# Minibinder design against a TEP-1 C-terminal beta-propeller domain

A phenylalanine marks this site, lying on one of two target strands that the binder pairs with through backbone hydrogen bonds. The target is a TEP-1 C-terminal beta-propeller domain-containing protein from Nostocales, possibly just one domain of it, and the binder has 63 residues. None of the binders has been made or tested, so all structures and binding effects are computed.

Target sequence: MALTPDGKTVIYHSYNTIKIWDLVTGTESFTLQGHSSLVEAIALTPDGKTLISASRDNTIKIWDLATRKEIATFTGESPINCCTVAPDGVTIVAGEESGRLHFLRLQGKVTDE

Starting binder sequence: MILLEINFPENVDYIEVKRIKKNKYIITYTVDGVEKSVEVIVKKDEVVIVETDGITFRLIVIQ

In silico complex, binder last:
């Protein structure tokens, strides 16, 4: 579960989907679909604009919350069971069940907007 | 450890990076509505830089 920096939105995962809840209206706003297996972890960038999800489908997915679109997918060799955003706000760290770590840095669309 | 850096131009809608084998990646991306693919081979401890359509991929695989 993650809370946006403005405190107005809760993001959580339910099985293979990610649900976005609007705290101001008290309603579910939308659902992100794309993972084919259990979502194990989600993380939100400090600016609240980009969501990262890790799944047992062996993928890390990057989502633009404003457009509600998946903008990048990274496929590993085993289930991805954890993810976080580094203190710099731009480096994504994710762990495979095998113990392999991924360090991902996205520039341009994520940092220039 | 795998380090991947991607520069994401405005005209790129989507990027997929799929590890096919220990040392082989396929990068699929959509630019101006056109889907393209690039195959990248990475040797151990080698920095690979791929530049295409304004996108820069920098990939490092450290064992």

That phenylalanine is target F74. At the start, the binder's first strand runs along target L101 to K109 and its second along target E70 to T75, and both touch F74. Each design changes one or two binder residues and is compared with the parent sequence, meaning the best one so far.

## L3P and E5H (L3->P, E5->H)

In the binder's first strand, L3 rests on target F103 and E5 forms a salt bridge with target R105. The design is a poorer predicted binder and is set aside.

No reliable binding mode emerges. Proline suits a strand badly and histidine gives up the negative charge, so either could be responsible.

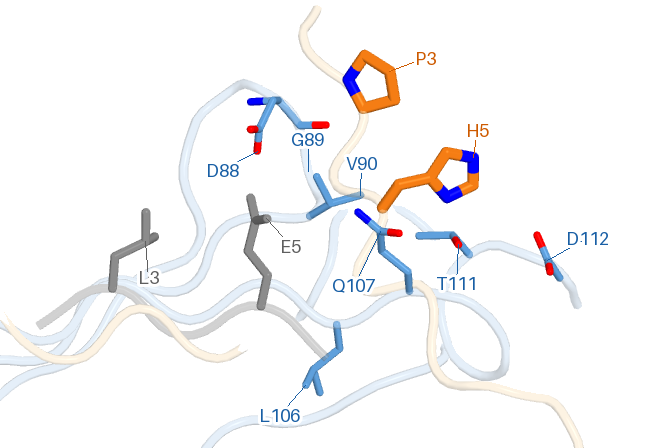
L3->P and E5->H overlaid on the parent's pose near target L106 and Q107, with old side chains gray, new ones orange and target residues blue. Here and below, any dashes link polar atoms that lie close in one sampled model; a bond that most other predictions lack is treated as absent in the text.

## F8->D and E16->G

Binder F8, in the first strand, lies against target I71 and K109 and makes backbone bonds to Q107 and K109. Binder E16, in the second, touches target T73. The modelled interaction gets much weaker, and the parent sequence stays.

The complex cannot be placed with confidence. Aspartate offers little nonpolar surface and glycine tends to loosen strands, but their effects are not separated here.

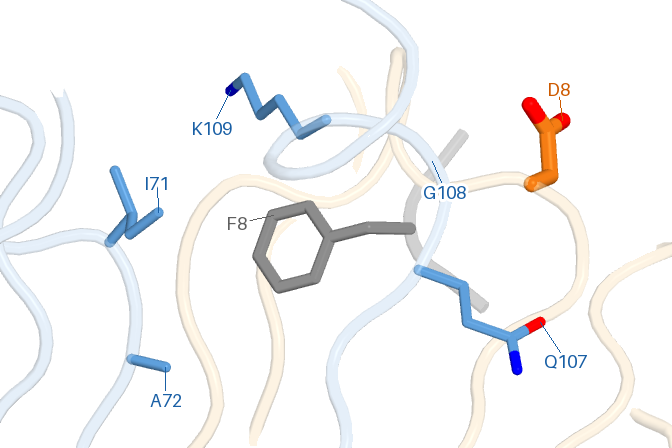
F8->D overlaid on the parent's pose, with target I71, Q107 and K109.

## R19->N

Binder R19, in the second strand, makes a backbone bond to target T75 and touches E77 and R100, close to the latter's positive charge. Predicted binding is about the same, so the change is not kept.

N19 retains the T75 and E77 contacts and hydrogen-bonds to R100. Removing this apparent repulsion does not seem to be enough for a gain.

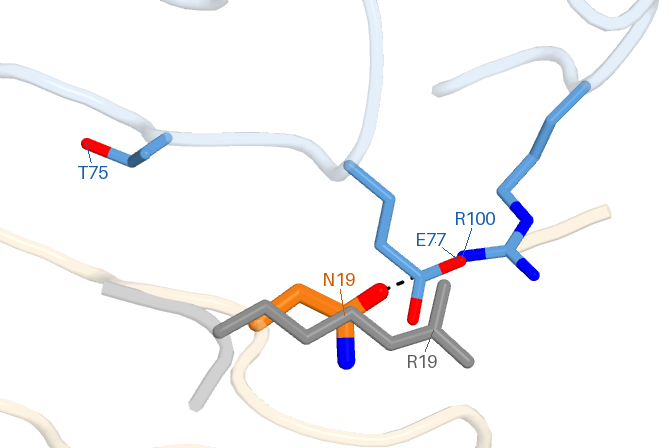
R19->N beside target T75, E77 and R100.

## I2->T and R19->Y

Binder I2 leans on target R100 while its backbone pairs with L101 and F103. Binder R19 still sits by target E77 and R100. Together the changes are predicted to improve binding, and this design becomes the parent sequence.

T2 keeps the pairing, touches target F74 and H102, and gains a hydrogen bond to H102. Y19 holds the T75 bond and lies against the target loop at G76 and E77. Elsewhere, binder Y25 reaches F74 and binder F8 stops packing against target K109. The new polar bond and the ring against the loop may both help.

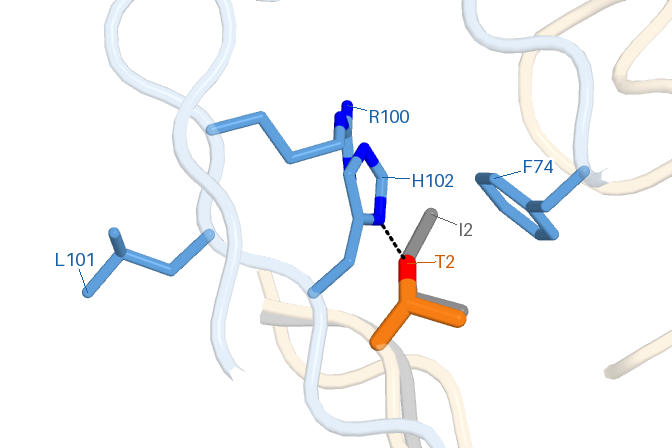
I2->T among target F74, R100, L101 and H102.

## N7->M and Y19->E

Binder N7, in the first strand, only grazes target Q107 and G108, while binder Y19 covers target G76 and E77. The modelled interaction gets weaker, and neither change is adopted.

M7 rests against Q107. E19 forms a salt bridge with target R100, but also approaches the acidic E77 and E96 and loses the G76 contact. These costs may outweigh the bridge, though M7 could contribute too.

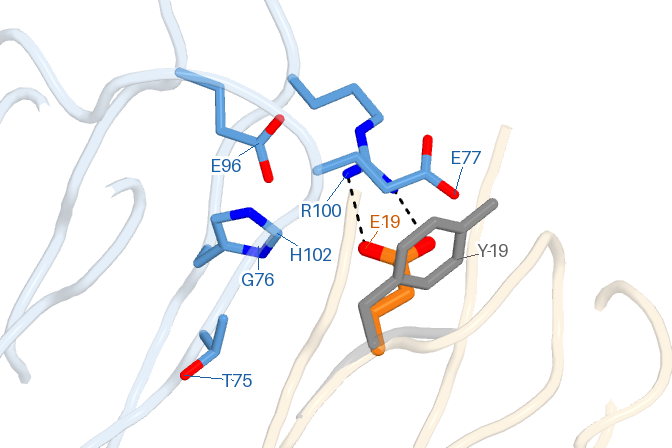
Y19->E with target G76, E77, E96 and R100.

## Y14->N

Binder Y14, in the second strand, spreads over target E70, I71, A72 and T73, hydrogen-bonding to E70 and T73. This single change is predicted to impair binding severely and is discarded.

No dependable pose is found. Asparagine can form hydrogen bonds, but probably lacks the reach and broad face that let tyrosine cover this stretch.

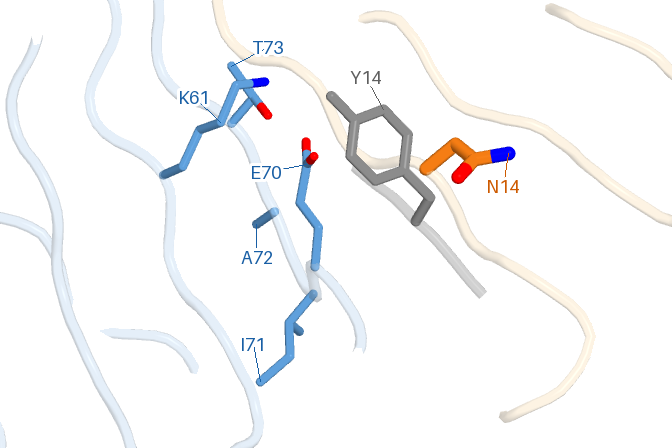
Y14->N alongside target E70, I71, A72 and T73.

## F8->R and D45->N

In the current parent sequence, F8 contributes only a backbone bond to target Q107, and D45, in a binder loop, has no lasting target contact. The result is a better predicted binder, and both changes are carried forward.

R8 lies against target L106 and makes backbone bonds to Q107 and K109, while N45 stays off the interface. Arginine's long nonpolar stem may supply useful packing, but an indirect effect of N45 cannot be excluded.

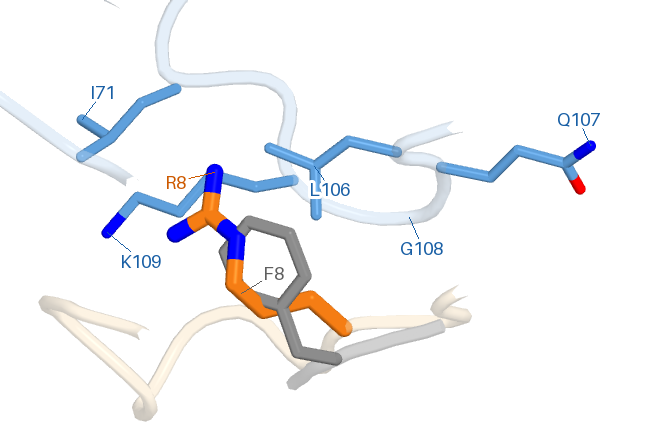
F8->R next to target L106, Q107 and K109.

## L4->V and E10->L

Binder L4 sits against target F74 and L104, its backbone paired with F103 and R105. Binder E10, in a loop, just brushes target K109. Predicted binding is greatly impaired, so the parent sequence is retained.

V4 has the same partners as leucine, and L10 settles against K109. However, binder T2 loses its F74 contact and H102 hydrogen bond, and binder Y19 loses a hydrogen bond to target E77. The shorter valine may fill its space less well and shift its neighbours, although it is not tested alone.

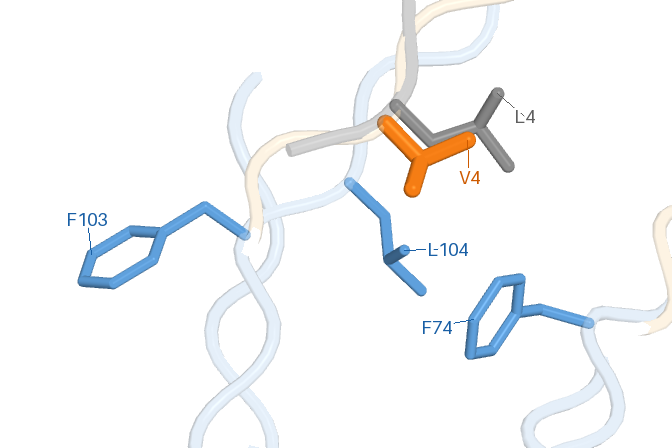
L4->V with target F74, F103 and L104.

## L3->F

The side chain of binder L3 has one partner, target F103. With this change the modelled interaction gets stronger, and the design becomes the parent sequence.

F3 touches the same residue, while binder T2 slips off target F74. The gain plausibly comes from a broader, ring-against-ring contact with F103.

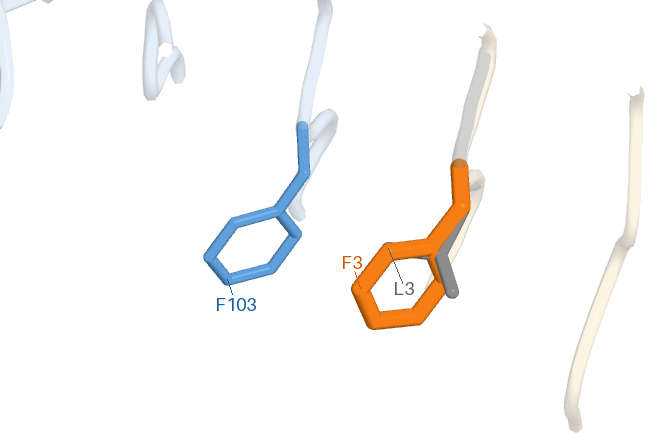
L3->F beside target F103.

## F3->S and Y14->R

Binder F3 rests on target F103, and binder Y14 covers target E70 to A72 with hydrogen bonds to E70 and T73. This design is a far poorer predicted binder and is dropped.

S3 hardly reaches F103. R14 makes a salt bridge with E70, but loses tyrosine's packing and comes near the positive target K61. Two aromatic contacts go at once, and both losses probably matter.

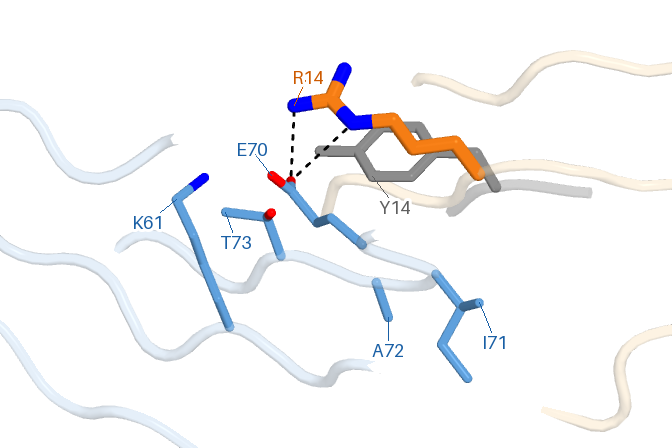
Y14->R with target K61 and E70 to T73.

## L4->E and Y25->M

Binder L4 contacts target F74 and L104, and Y25, in the binder's third strand, also touches F74. The modelled interaction weakens sharply, leaving the parent sequence in place.

The model gives no trustworthy arrangement. A charge against this hydrophobic patch is likely to be costly, and losing the Y25 ring may add to the damage.

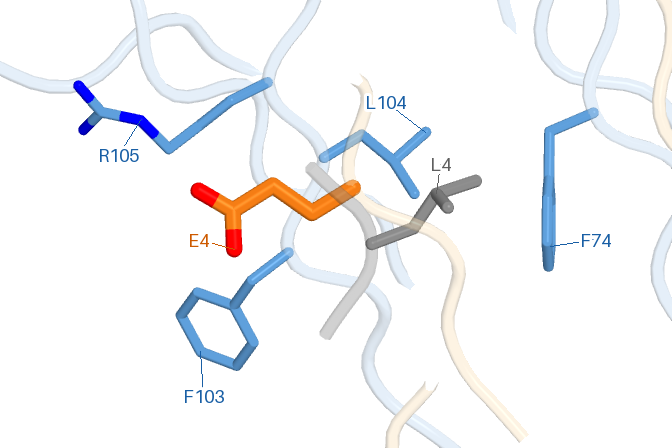
L4->E overlaid on the parent's pose, with target F74, F103, L104 and R105.

## E5->K and E16->K

Binder E5 forms a salt bridge with target R105 and now also hydrogen-bonds to Q107. Binder E16 touches target T73. Reversing both charges is predicted to impair binding heavily, and neither change is kept.

The binding mode becomes uncertain. Lysine at position 5 would face R105 with a like charge, which is a plausible cause, but the share of K16 is unknown.

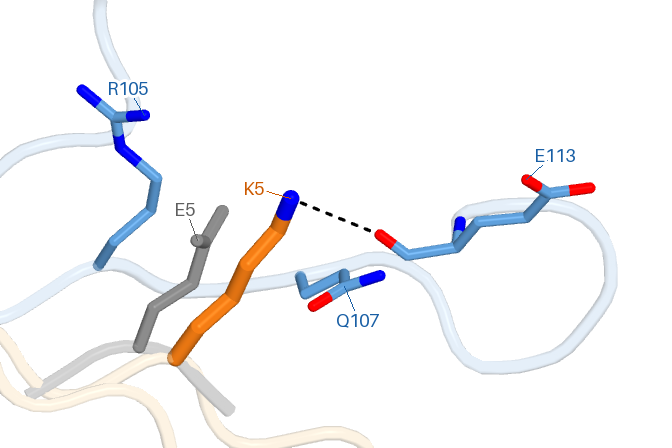
E5->K near target R105, Q107 and E113.

## R8->Y and Q63->E

Binder R8 lies on target L106 with a backbone bond to Q107, and the binder's terminal Q63 grazes target R100. The modelled interaction is essentially unchanged, so the parent sequence stands.

Y8 keeps the bond and touches L106, Q107 and G108, while E63 has no persistent contact. Position 8 therefore seems not to need a positive charge.

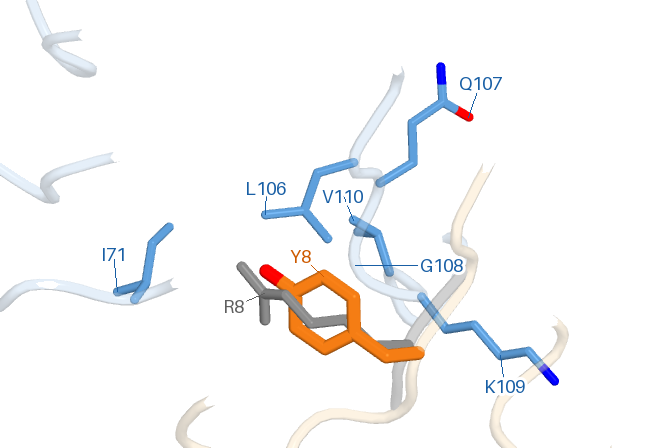
R8->Y with target L106, Q107 and G108.

## Y19->E

Binder Y19 lies against target G76 and E77, with its backbone bonded to T75. Made alone, this change yields a poorer predicted binder and is not adopted.

E19 again bridges to target R100 while sitting near E77 and E96, and the loop packing is gone. Because asparagine and arginine perform alike here, and only glutamate adds a negative charge, repulsion may compound the loss of the ring.

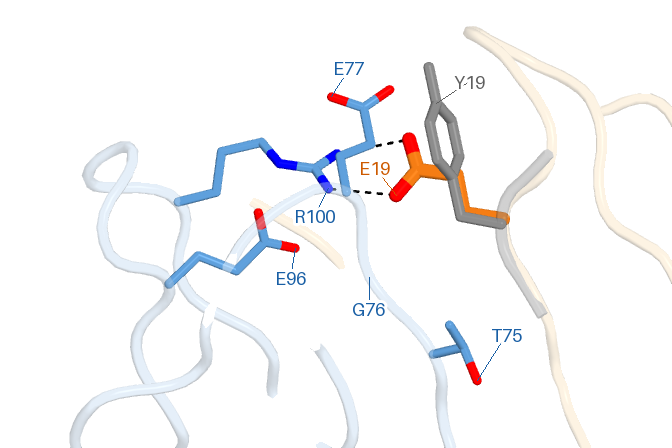
Y19->E among target T75, E77, E96 and R100.

## T2->V

Binder T2 touches and hydrogen-bonds to target H102, with its backbone paired to L101 and F103. The change is predicted to impair binding, so threonine stays.

V2 preserves the pairing and touches target R100 and H102, but loses the hydrogen bond to H102. Valine is nearly the same shape as threonine, which points to the hydroxyl as the useful feature.

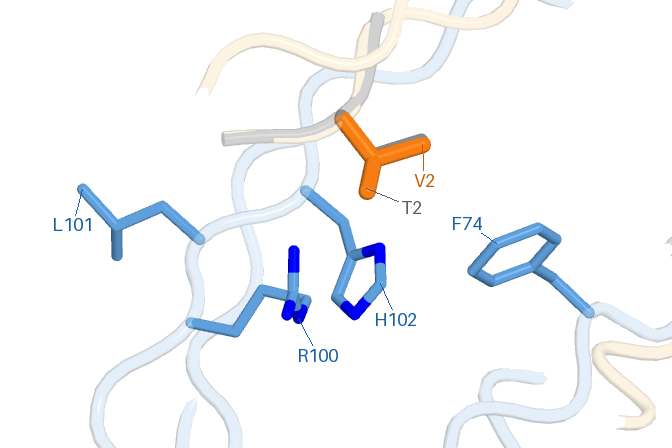
T2->V beside target R100, L101 and H102.

## E10->L and Q63->D

Binder E10 and Q63 make only glancing contact with target K109 and R100, respectively. The design is neither a better nor a poorer predicted binder, and the parent sequence is kept.

L10 rests on K109, and D63 holds no contact. That leucine is tolerated here suggests L4->V drove the earlier loss, although the parent sequence and partner change differ.

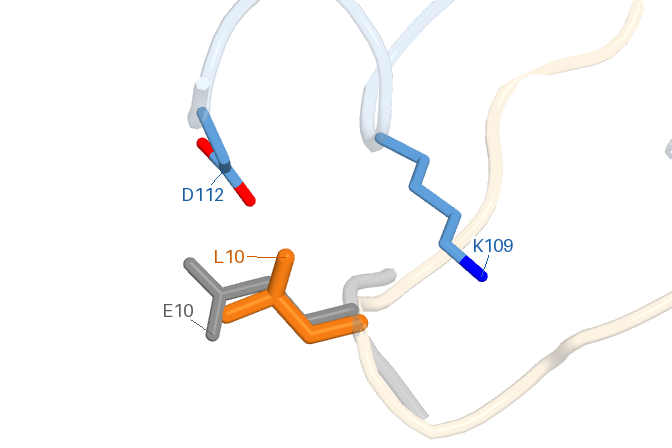
E10->L near target K109 and D112.

## E5->A and K18->P

Binder E5 engages target R105 and Q107, and K18, in the binder's second strand, touches target T75. The modelled interaction becomes far weaker, and the design is set aside.

No convincing pose results. Alanine cannot form the salt bridge, and proline may distort the strand between binder V17 and Y19, both bonded to T75. Either could explain the loss.

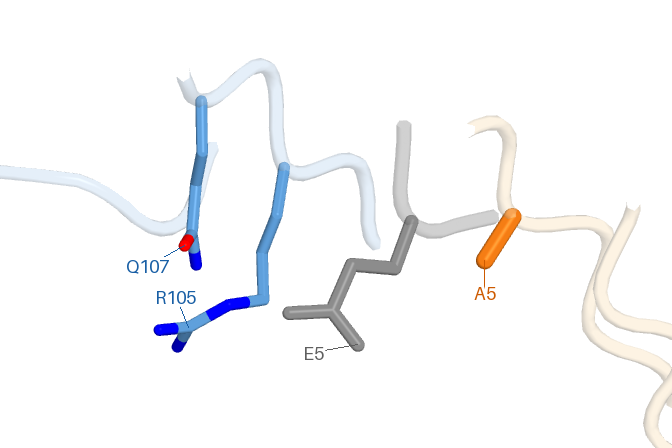
E5->A overlaid on the parent's pose, with target R105 and Q107.

## What this target wants from a binder

The best design carries I2->T, L3->F, F8->R, R19->Y and D45->N. It is a far better predicted binder than the start, with a confidently modelled interface.

Final binder sequence: MTFLEINRPENVDYIEVKYIKKNKYIITYTVDGVEKSVEVIVKKNEVVIVETDGITFRLIVIQ

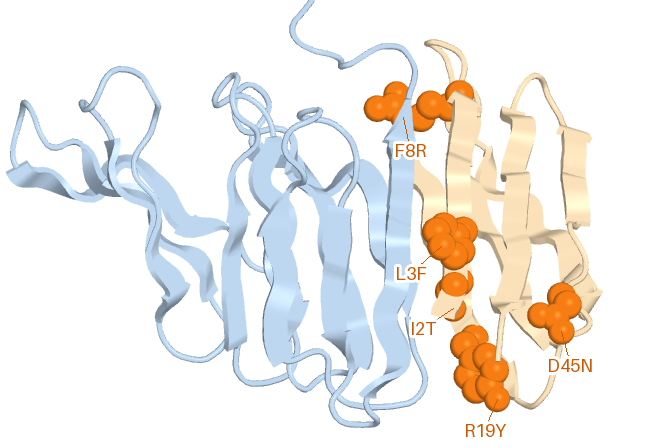
The whole final complex, with the target pale blue, the binder pale orange and side chains that differ from the start as orange spheres.

The predictions favor two binder strands paired with the target's backbone, with binder L4, V17 and Y25 gathered on target F74. In the first strand, they favor threonine at position 2 for its bond to target H102, phenylalanine at 3 against target F103, and leucine at 4 against target F74 and L104. Glutamate at 5 appears to suit target R105, though it is never changed alone. Position 8 accepts arginine or tyrosine against target L106.

In the second strand, the predictions favor tyrosine at 14 across target E70 to T73, and tyrosine at 19 against the G76 and E77 loop. Binder positions 10 and 63 look tolerant.

They disfavor losing the ring at 14, the hydroxyl at 2, or placing glutamate at 19. Paired changes also argue, less directly, against proline or glycine in these strands, a shorter or charged residue at 4, and aspartate at 8. A new salt bridge is not predicted to pay off when it costs packing and brings like charges together.